How does a small helical protein hold on to a row of β-strands? The site on this target, a nuclear transport factor 2 family protein from Rhodobacterales, mixes greasy side chains with charged groups and exposed backbone. A binder has to cover the first while finding partners for the polar atoms it takes away from water.

Target sequence: MTIKSTIFAAAVAAVALSQVAGATSRQEEAVHQAHERYLAAINANDTDAFLATVTDDIVFIAPNSPVMVGKTQVGPWVRGYFDAVETSWQKTSVEFVVSGDWAFERYTYQAVDTPRAGGAASVDTGNGINIYRVGQDGVWRVARDVWATDGGPVVTLEGGTCMGVAAPC

Starting minibinder, 64 residues: MSEEIKRMLEEIVRIFLKQMRRQGVKDDEALREIYDIMKILGLTEEQIEYGIRKYYEFVKESKQ

The two are predicted to dock like this:
């Protein structure tokens, strides 16, 4: 003897509505691919690969750091970071919009930094904005990266801070 | 200006306010820094004006 089960359509409808997200536009896909290349270079801990994914006029606005303008300032800072820690970043795109030759992306992140000199890994979480620009070569690159940590107040150390760790940049 | 751009500008302002407060910068002192940052980001004058207006709103909210 089989007992019939009744399934209410309301649960199915709610699930179906949450999956209405369709295919991205070609521009949105290109921006997503630029994000993936940028993140992959960071996760390779490779300064030269990283610099290939950003514009010449890149601007970094990082926690506990002065504003950095251009590869001449961002490059050494990123190199110092990769030299001091092995870093692993996860980023989640919350939303983004393409506007002409520029695109804006809002993201959340988790970074796990393991000091190369030894000691415990640290975890940082937060949120940020990536701004992208398409070049004359048709390639989208990160032009701006602006982020804030969820972490508490930090004591400022001499020589600046790379993601909350004092290190030569 | 689209609603998506407005949301992005608001988030930029929230990020800067959060960063300035972590560094111990008073909200009134941070205004010039936020203005300069928005110019460095390459935002238009309309976008900067919107961001500054939001800065004042967020500062008032946090003082309650």
């Amino acid at each position: 003897m089989t007992i019939k089960s009744t399934i209410f359509a309301a649960a199915v409808a709610a699930v179906a509505l949450s999956q209405v997200a369709g295919a991205t536009s070609r521009q949105e896909e290109a921006v997503h691919q630029a994000h993936e290349r940028y993140l992959a270079a960071i996760n390779a801990n490779d300064t030269d690969a990283f610099l290939a994914t950003v514009t010449d006029d890149i601007v970094f606005i990082a926690p506990n750091s002065p504003v950095m303008v251009g590869k001449t300032q961002v490059g050494p800072w990123v190199r110092g970071y990769f030299d001091a820690v092995e870093t692993s970043w996860q980023k989640t795109s919350v939303e983004f919009v393409v506007s002409g030759d520029w695109a804006f992306e809002r993201y959340t992140y988790q970074a796990v930094d393991t000091p190369r000199a030894g000691g415990a890994a640290s975890v940082d979480t937060g949120n940020g904005i990536n701004i992208y620009r398409v070049g004359q070569d048709g390639v989208w690159r990160v032009a701006r990266d602006v982020w804030a940590t969820d972490g508490g107040p930090v004591v400022t150390l001499e020589g600046g801070t790379c993601m909350g760790v004092a290190a030569p940049c | 200006m689209s609603e998506e751009i407005k949301r992005m500008l608001e988030e930029i302002v929230r990020i800067f306010l959060k960063q300035m407060r972590r560094q111990g910068v008073k909200d009134d002192e941070a205004l010039r820094e936020i203005y300069d940052i928005m110019k460095i980001l390459g935002l238009t004058e309309e976008q900067i004006e919107y961001g500054i207006r939001k800065y004042y709103e967020f500062v008032k909210e946090s003082k309650q």

All structures and binding effects here are computed, so they are informed guesses and not measurements. Each candidate carries mutations in the binder and is compared with the template, the best design so far.

## Position 15

Does I15T leave predicted binding intact? No, it severely impairs it. In the template, Ile15 of the first helix rests on the target's Gly128, Trp147 and Ala148. With threonine, no reliable complex emerges. Glycine and alanine leave room for a bulky nonpolar partner, and the smaller, polar threonine probably fills it poorly.

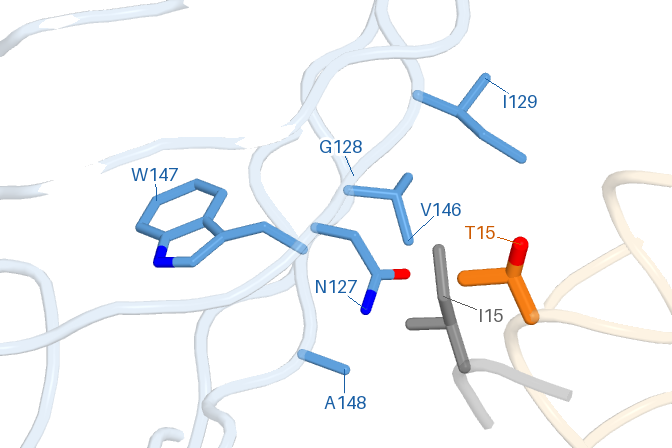
I15T near the target's Gly128, Trp147 and Ala148, with the old side chain gray, the new one orange and target residues blue. Here and below, any dashes link polar atoms that lie close in one sampled model; only those that persist from model to model count as bonds in the text.

## Position 16

Is predicted binding enhanced by F16Y? Yes, greatly, and this candidate becomes the template. Phe16, on the first helix, touches the target's Ile61 and Val146, whereas tyrosine keeps no consistent contact. The binder's Leu41 picks up Val146, but that hardly explains so large a gain.

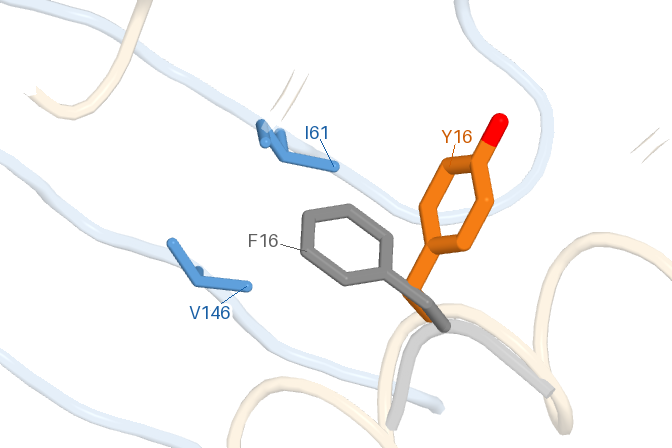
F16Y with the target's Ile61 and Val146.

## Position 37

Does I37E bring about stronger predicted binding? No, binding weakens sharply. Ile37, on the second helix, lies against the target's Val67, and the glutamate candidate finds no dependable placement. A charge beside a greasy patch may be costly in this template, where the binder also carries Tyr16.

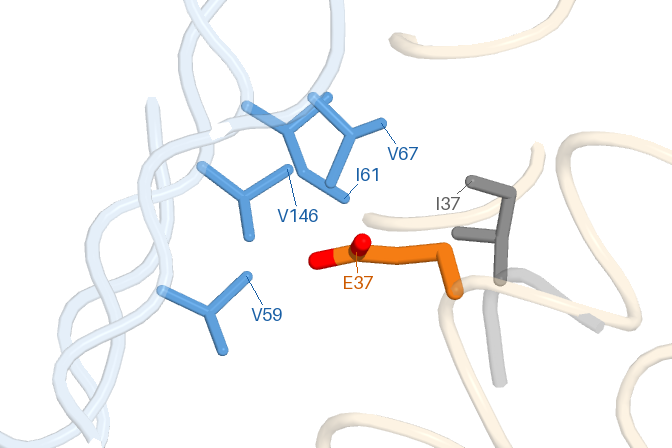
I37E, overlaid on the template's pose, near the target's Ile61 and Val67.

## Position 19

How does Q19L stack up against the template? It is predicted to fall far behind. Gln19, on the first helix, hydrogen bonds to the backbone of the target's Ile61 and Trp147 and touches Ala148. Leucine has no amide to offer those backbone groups, which may be why the complex becomes uncertain.

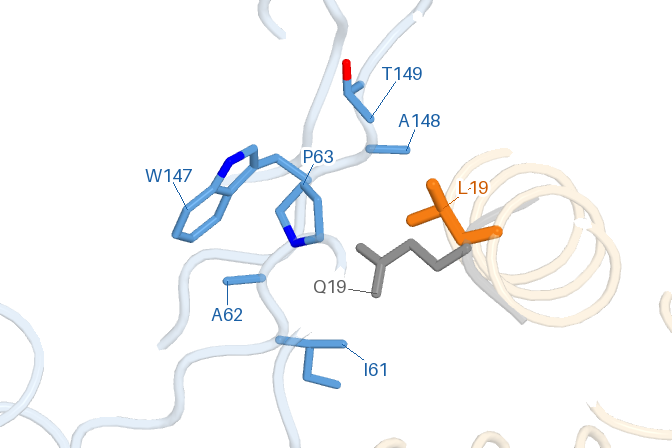
Q19L, overlaid on the template's pose, near the target's Ile61, Trp147 and Ala148.

## Position 4

Suppose we swap in E4K: is that an upgrade? Yes, a predicted upgrade, and it joins Tyr16 in the template. Early in the first helix, glutamate and lysine both lean on the target's Val97. Reversing the charge may suit the nearby acidic Glu95 of the target, although no new salt bridge appears.

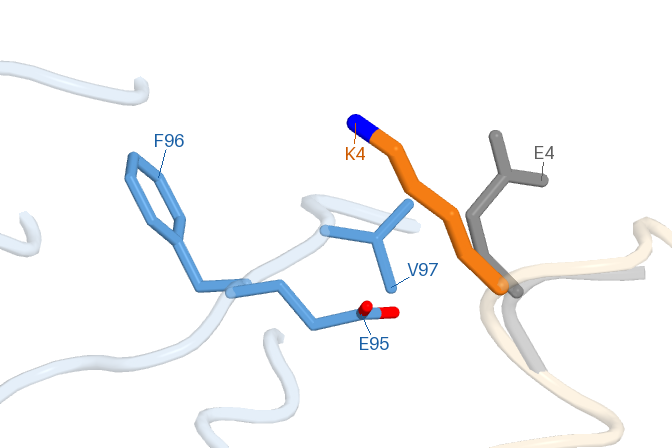
E4K with the target's Glu95, Phe96 and Val97.

## Position 8

Does M8I reduce predicted binding? Yes, it does. Met8 reaches from the first helix across the target's Glu95, Phe96, Phe104, Glu105, Arg106 and Ile129. Isoleucine keeps only Phe104 and Ile129, and the binder's Leu43 loses Phe104. A long, flexible chain seems to follow this surface better than a short, branched one.

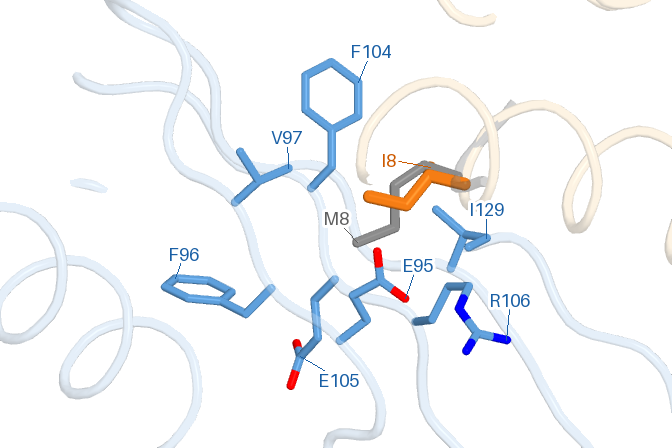
M8I among the target's Glu95, Phe104, Arg106 and Ile129.

## Positions 18 and 22

Does the pair K18L and R22N leave predicted binding intact? No, it badly impairs it. Late in the first helix, Lys18 touches the target's Ala148, hydrogen bonds to the Thr149 backbone and forms a salt bridge with Asp150, while Arg22 only grazes Thr149 and Gly151. Neither replacement holds a contact, and the binder's Leu41 loses Val146. Losing lysine's polar links is a plausible cause, but the two mutations cannot be separated.

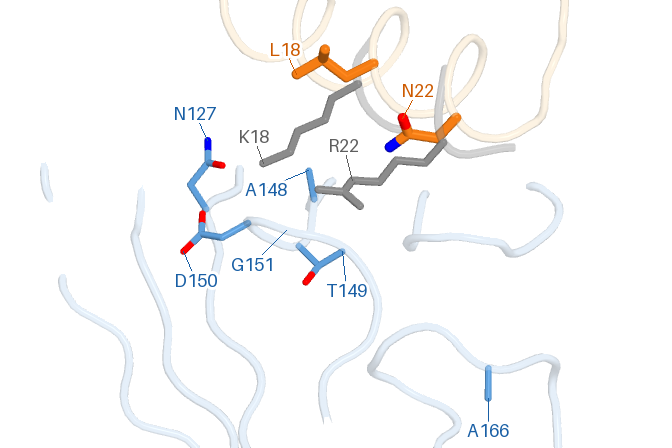
K18L and R22N near the target's Ala148, Thr149, Asp150 and Gly151.

## Position 41

Is predicted binding enhanced by L41V? No, it is greatly diminished. Leu41, on the second helix, nestles against the target's Ile61, Arg144 and Val146, and its backbone hydrogen bonds to Arg144. Valine instead meets Trp102 and Phe104 in a shifted pose. Despite some new contacts, the binder's Lys18 loses its salt bridge and Gln19 its bond to Ile61. Leucine's extra reach seems to help seat the whole binder.

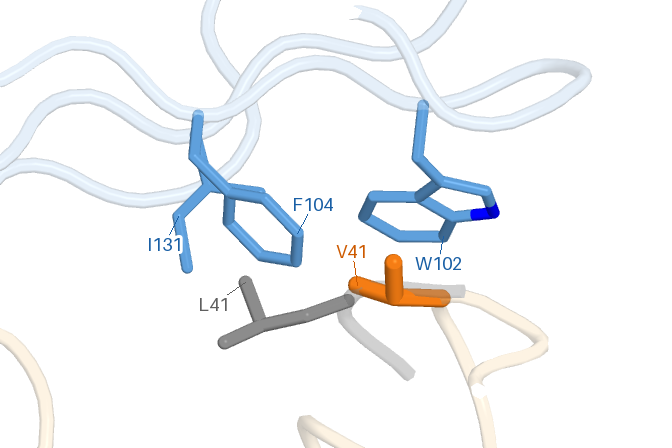
L41V, with the old binder overlaid on the new pose, near the target's Trp102 and Phe104.

## Position 19 again

Does Q19M bring about stronger predicted binding? No, binding weakens greatly, and the placement becomes unreliable. Methionine has about glutamine's length but cannot reproduce its hydrogen bonds to the target's Ile61 and Trp147 backbone, so reach alone seems insufficient.

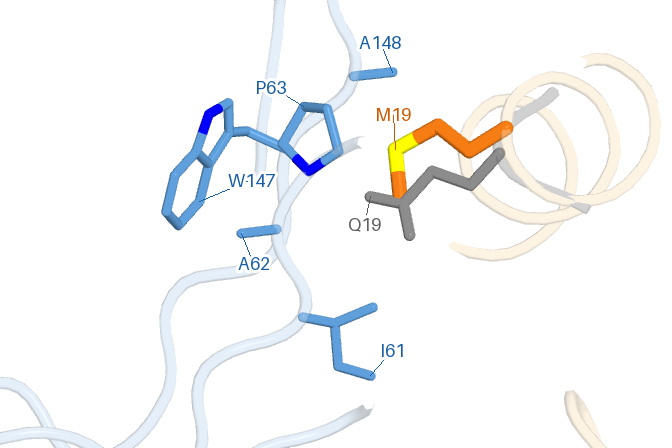
Q19M, overlaid on the template's pose, near the target's Ile61 and Trp147.

## Valine at position 19

How does Q19V stack up against the template? It is predicted to trail far behind, with no convincing complex. Valine is short, nonpolar and ill suited to helices. That three differently shaped hydrophobic residues fare alike points to the missing amide and its bonds to the target backbone.

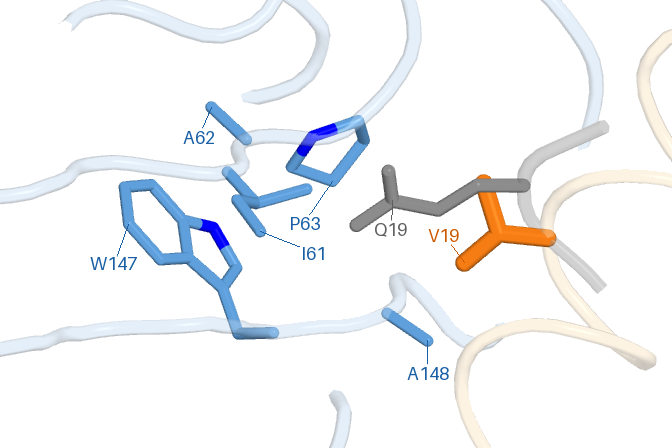
Q19V near the target's Ile61, Trp147 and Ala148.

## Positions 40 and 43

Suppose we swap in I40H and L43W together: is that an upgrade? No, it is a steep predicted downgrade. Ile40 of the second helix touches the target's Val59, and Leu43, in the following loop, touches Phe104. With both rings in place, no trustworthy pose remains. Histidine's polarity or tryptophan's bulk could each be responsible.

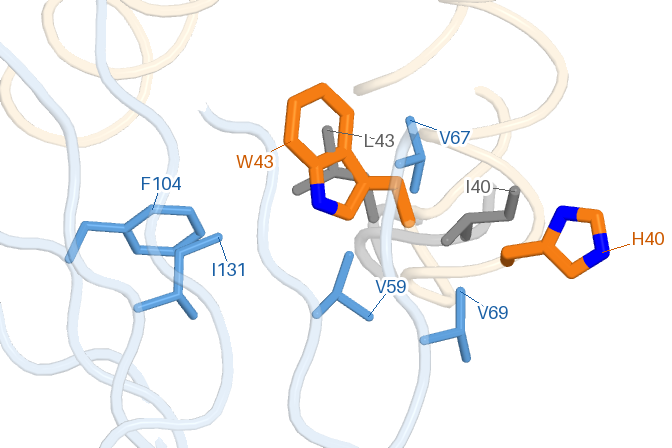
I40H and L43W, overlaid on the template's pose, near the target's Val59 and Phe104.

## Position 18

Does K18P reduce predicted binding? Yes, drastically, leaving no settled complex. Proline cannot supply lysine's links to the target's Thr149 backbone and Asp150. It also tends to break helices, so the damage may involve shape as well as lost charge.

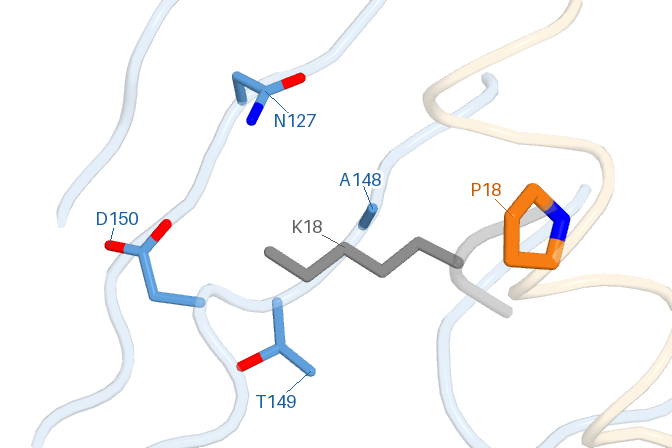
K18P near the target's Ala148, Thr149 and Asp150.

## Position 4 again

Does K4M leave predicted binding intact? No, it impairs it heavily. Lys4 touches only the target's Val97, while methionine also reaches Ser99, Trp102, Ala103 and Phe104. But the pose shifts, and the binder's Met8 leaves Glu95, Phe96 and Glu105. The greasy, uncharged side chain may draw the helix toward a poorer arrangement, despite its additional contacts.

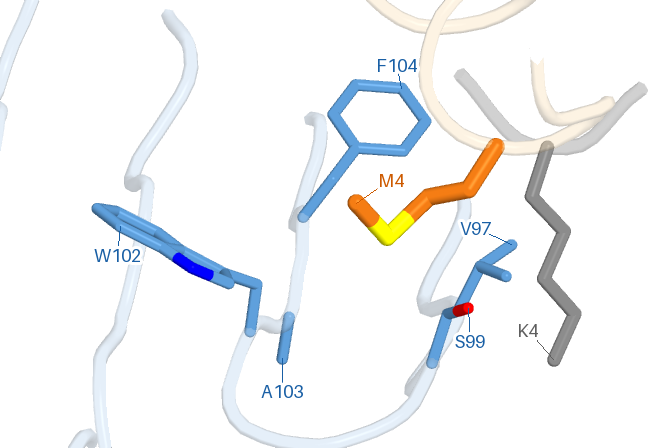
K4M, with the old binder overlaid on the new pose, near the target's Val97, Trp102 and Phe104.

## Position 40

Is predicted binding enhanced by I40Y? No, it is much diminished. Isoleucine meets the target's Val59, whereas tyrosine lies against Val67 and Val69. On the binder's first helix, Met8 loses Ile129, and Lys18 and Gln19 lose their bonds to the Thr149 and Ile61 backbone. The larger ring apparently unsettles contacts well beyond its own.

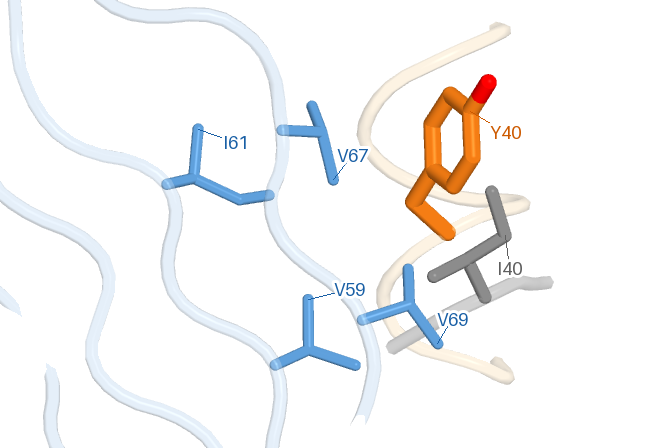
I40Y with the target's Val59, Val67 and Val69.

## Position 7

Does R7K bring about stronger predicted binding? No, binding weakens. Both residues form a salt bridge from the first helix to the target's Glu95, and lysine even avoids arginine's close approach to the like-charged Arg106. The contacts therefore leave the loss unexplained, though arginine's broader charged group might pair better with glutamate.

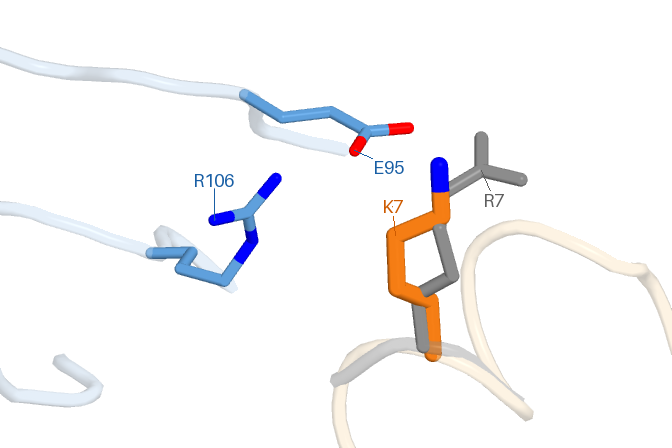
R7K with the target's Glu95 and Arg106.

## Positions 16 and 37

How does the pair Y16L and I37E stack up against the template? It is predicted to come out ahead, and both mutations are carried forward. Leu16 meets the target's Ile61, where tyrosine had no lasting contact. Glu37 lies against Ile61 and Val67, which isoleucine only brushes in this template. The binder's Met8 gains Val97 and Ile15 gains Asn127 and Ile129, while Lys18 loses its Thr149 bond and Leu41 loses Val146.

I37E alone fares very poorly in an earlier template with Tyr16 and Glu4, so its effect seems to depend on context. Perhaps the smaller leucine lets glutamate lay its nonpolar stem on the target with its charge in water. Y16L is not tested alone, so neither mutation can claim the gain.

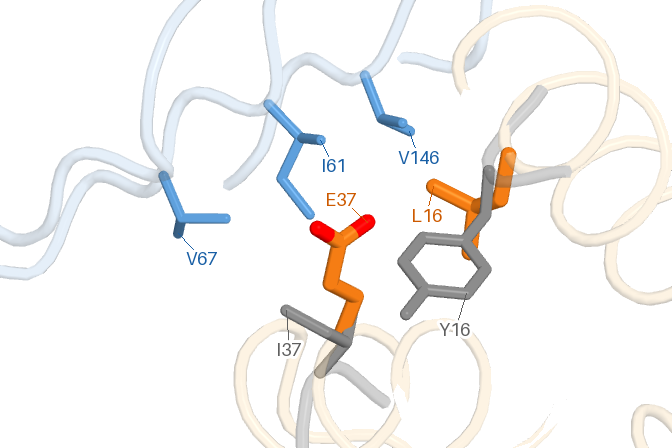
Y16L and I37E with the target's Ile61, Val67 and Val146.

## Position 45

Suppose we swap in E45D: is that an upgrade? No, the prediction is more of a wash, and the template stays. This third-helix position makes no lasting target contact with either acid, so shortening it plausibly matters little. The binder's Arg22 gains a contact with the target's Gly151, to no clear benefit.

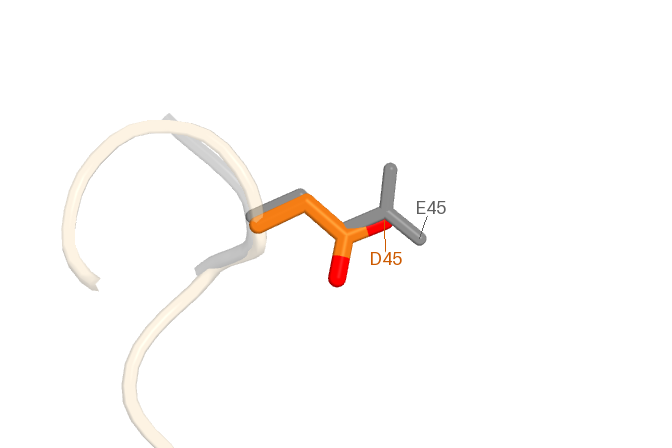
E45D, with no target residue close enough to draw.

## What the target wants

The best design is the Y16L and I37E candidate, which differs from the start by E4K, F16L and I37E. Its modelled interface is confident, and it is predicted to bind far better than the starting design.

Final sequence: MSEKIKRMLEEIVRILLKQMRRQGVKDDEALREIYDEMKILGLTEEQIEYGIRKYYEFVKESKQ

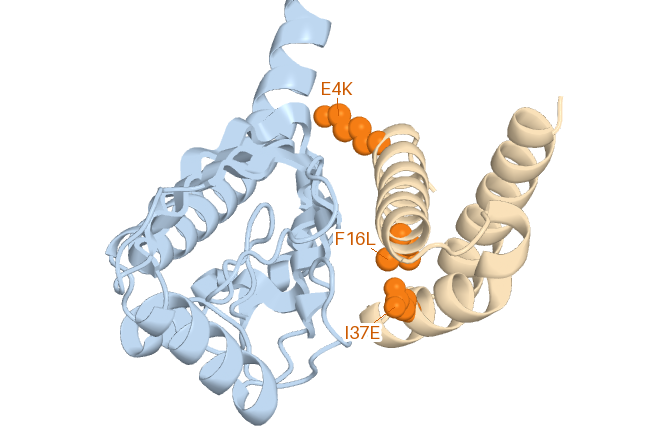
The final complex, with the target pale blue, the binder pale orange and the side chains that differ from the start as orange spheres.

The predictions favor well-fitted nonpolar side chains at the center of the interface. On the binder's first helix, that means a long, flexible Met8 over the target's Phe104 and Ile129, and a bulky Ile15 over Gly128, Trp147 and Ala148. On the second, it means Ile40 against Val59 and Leu41 against Ile61 and Arg144.

Around that core, they favor specific polar partners from the binder: Gln19 for the target's Ile61 and Trp147 backbone, Lys18 for Asp150, Arg7 for Glu95, and lysine at position 4 beside Val97. Binder positions 16 and 37 are best considered together, with leucine and glutamate the preferred pair among those tried.

The predictions argue against hydrophobic residues at binder positions 4 and 19, shorter side chains at 8, 15 and 41, rings at 40 and proline at 18. Extra contacts seem to be a poor trade when they displace those that hold the helices in place.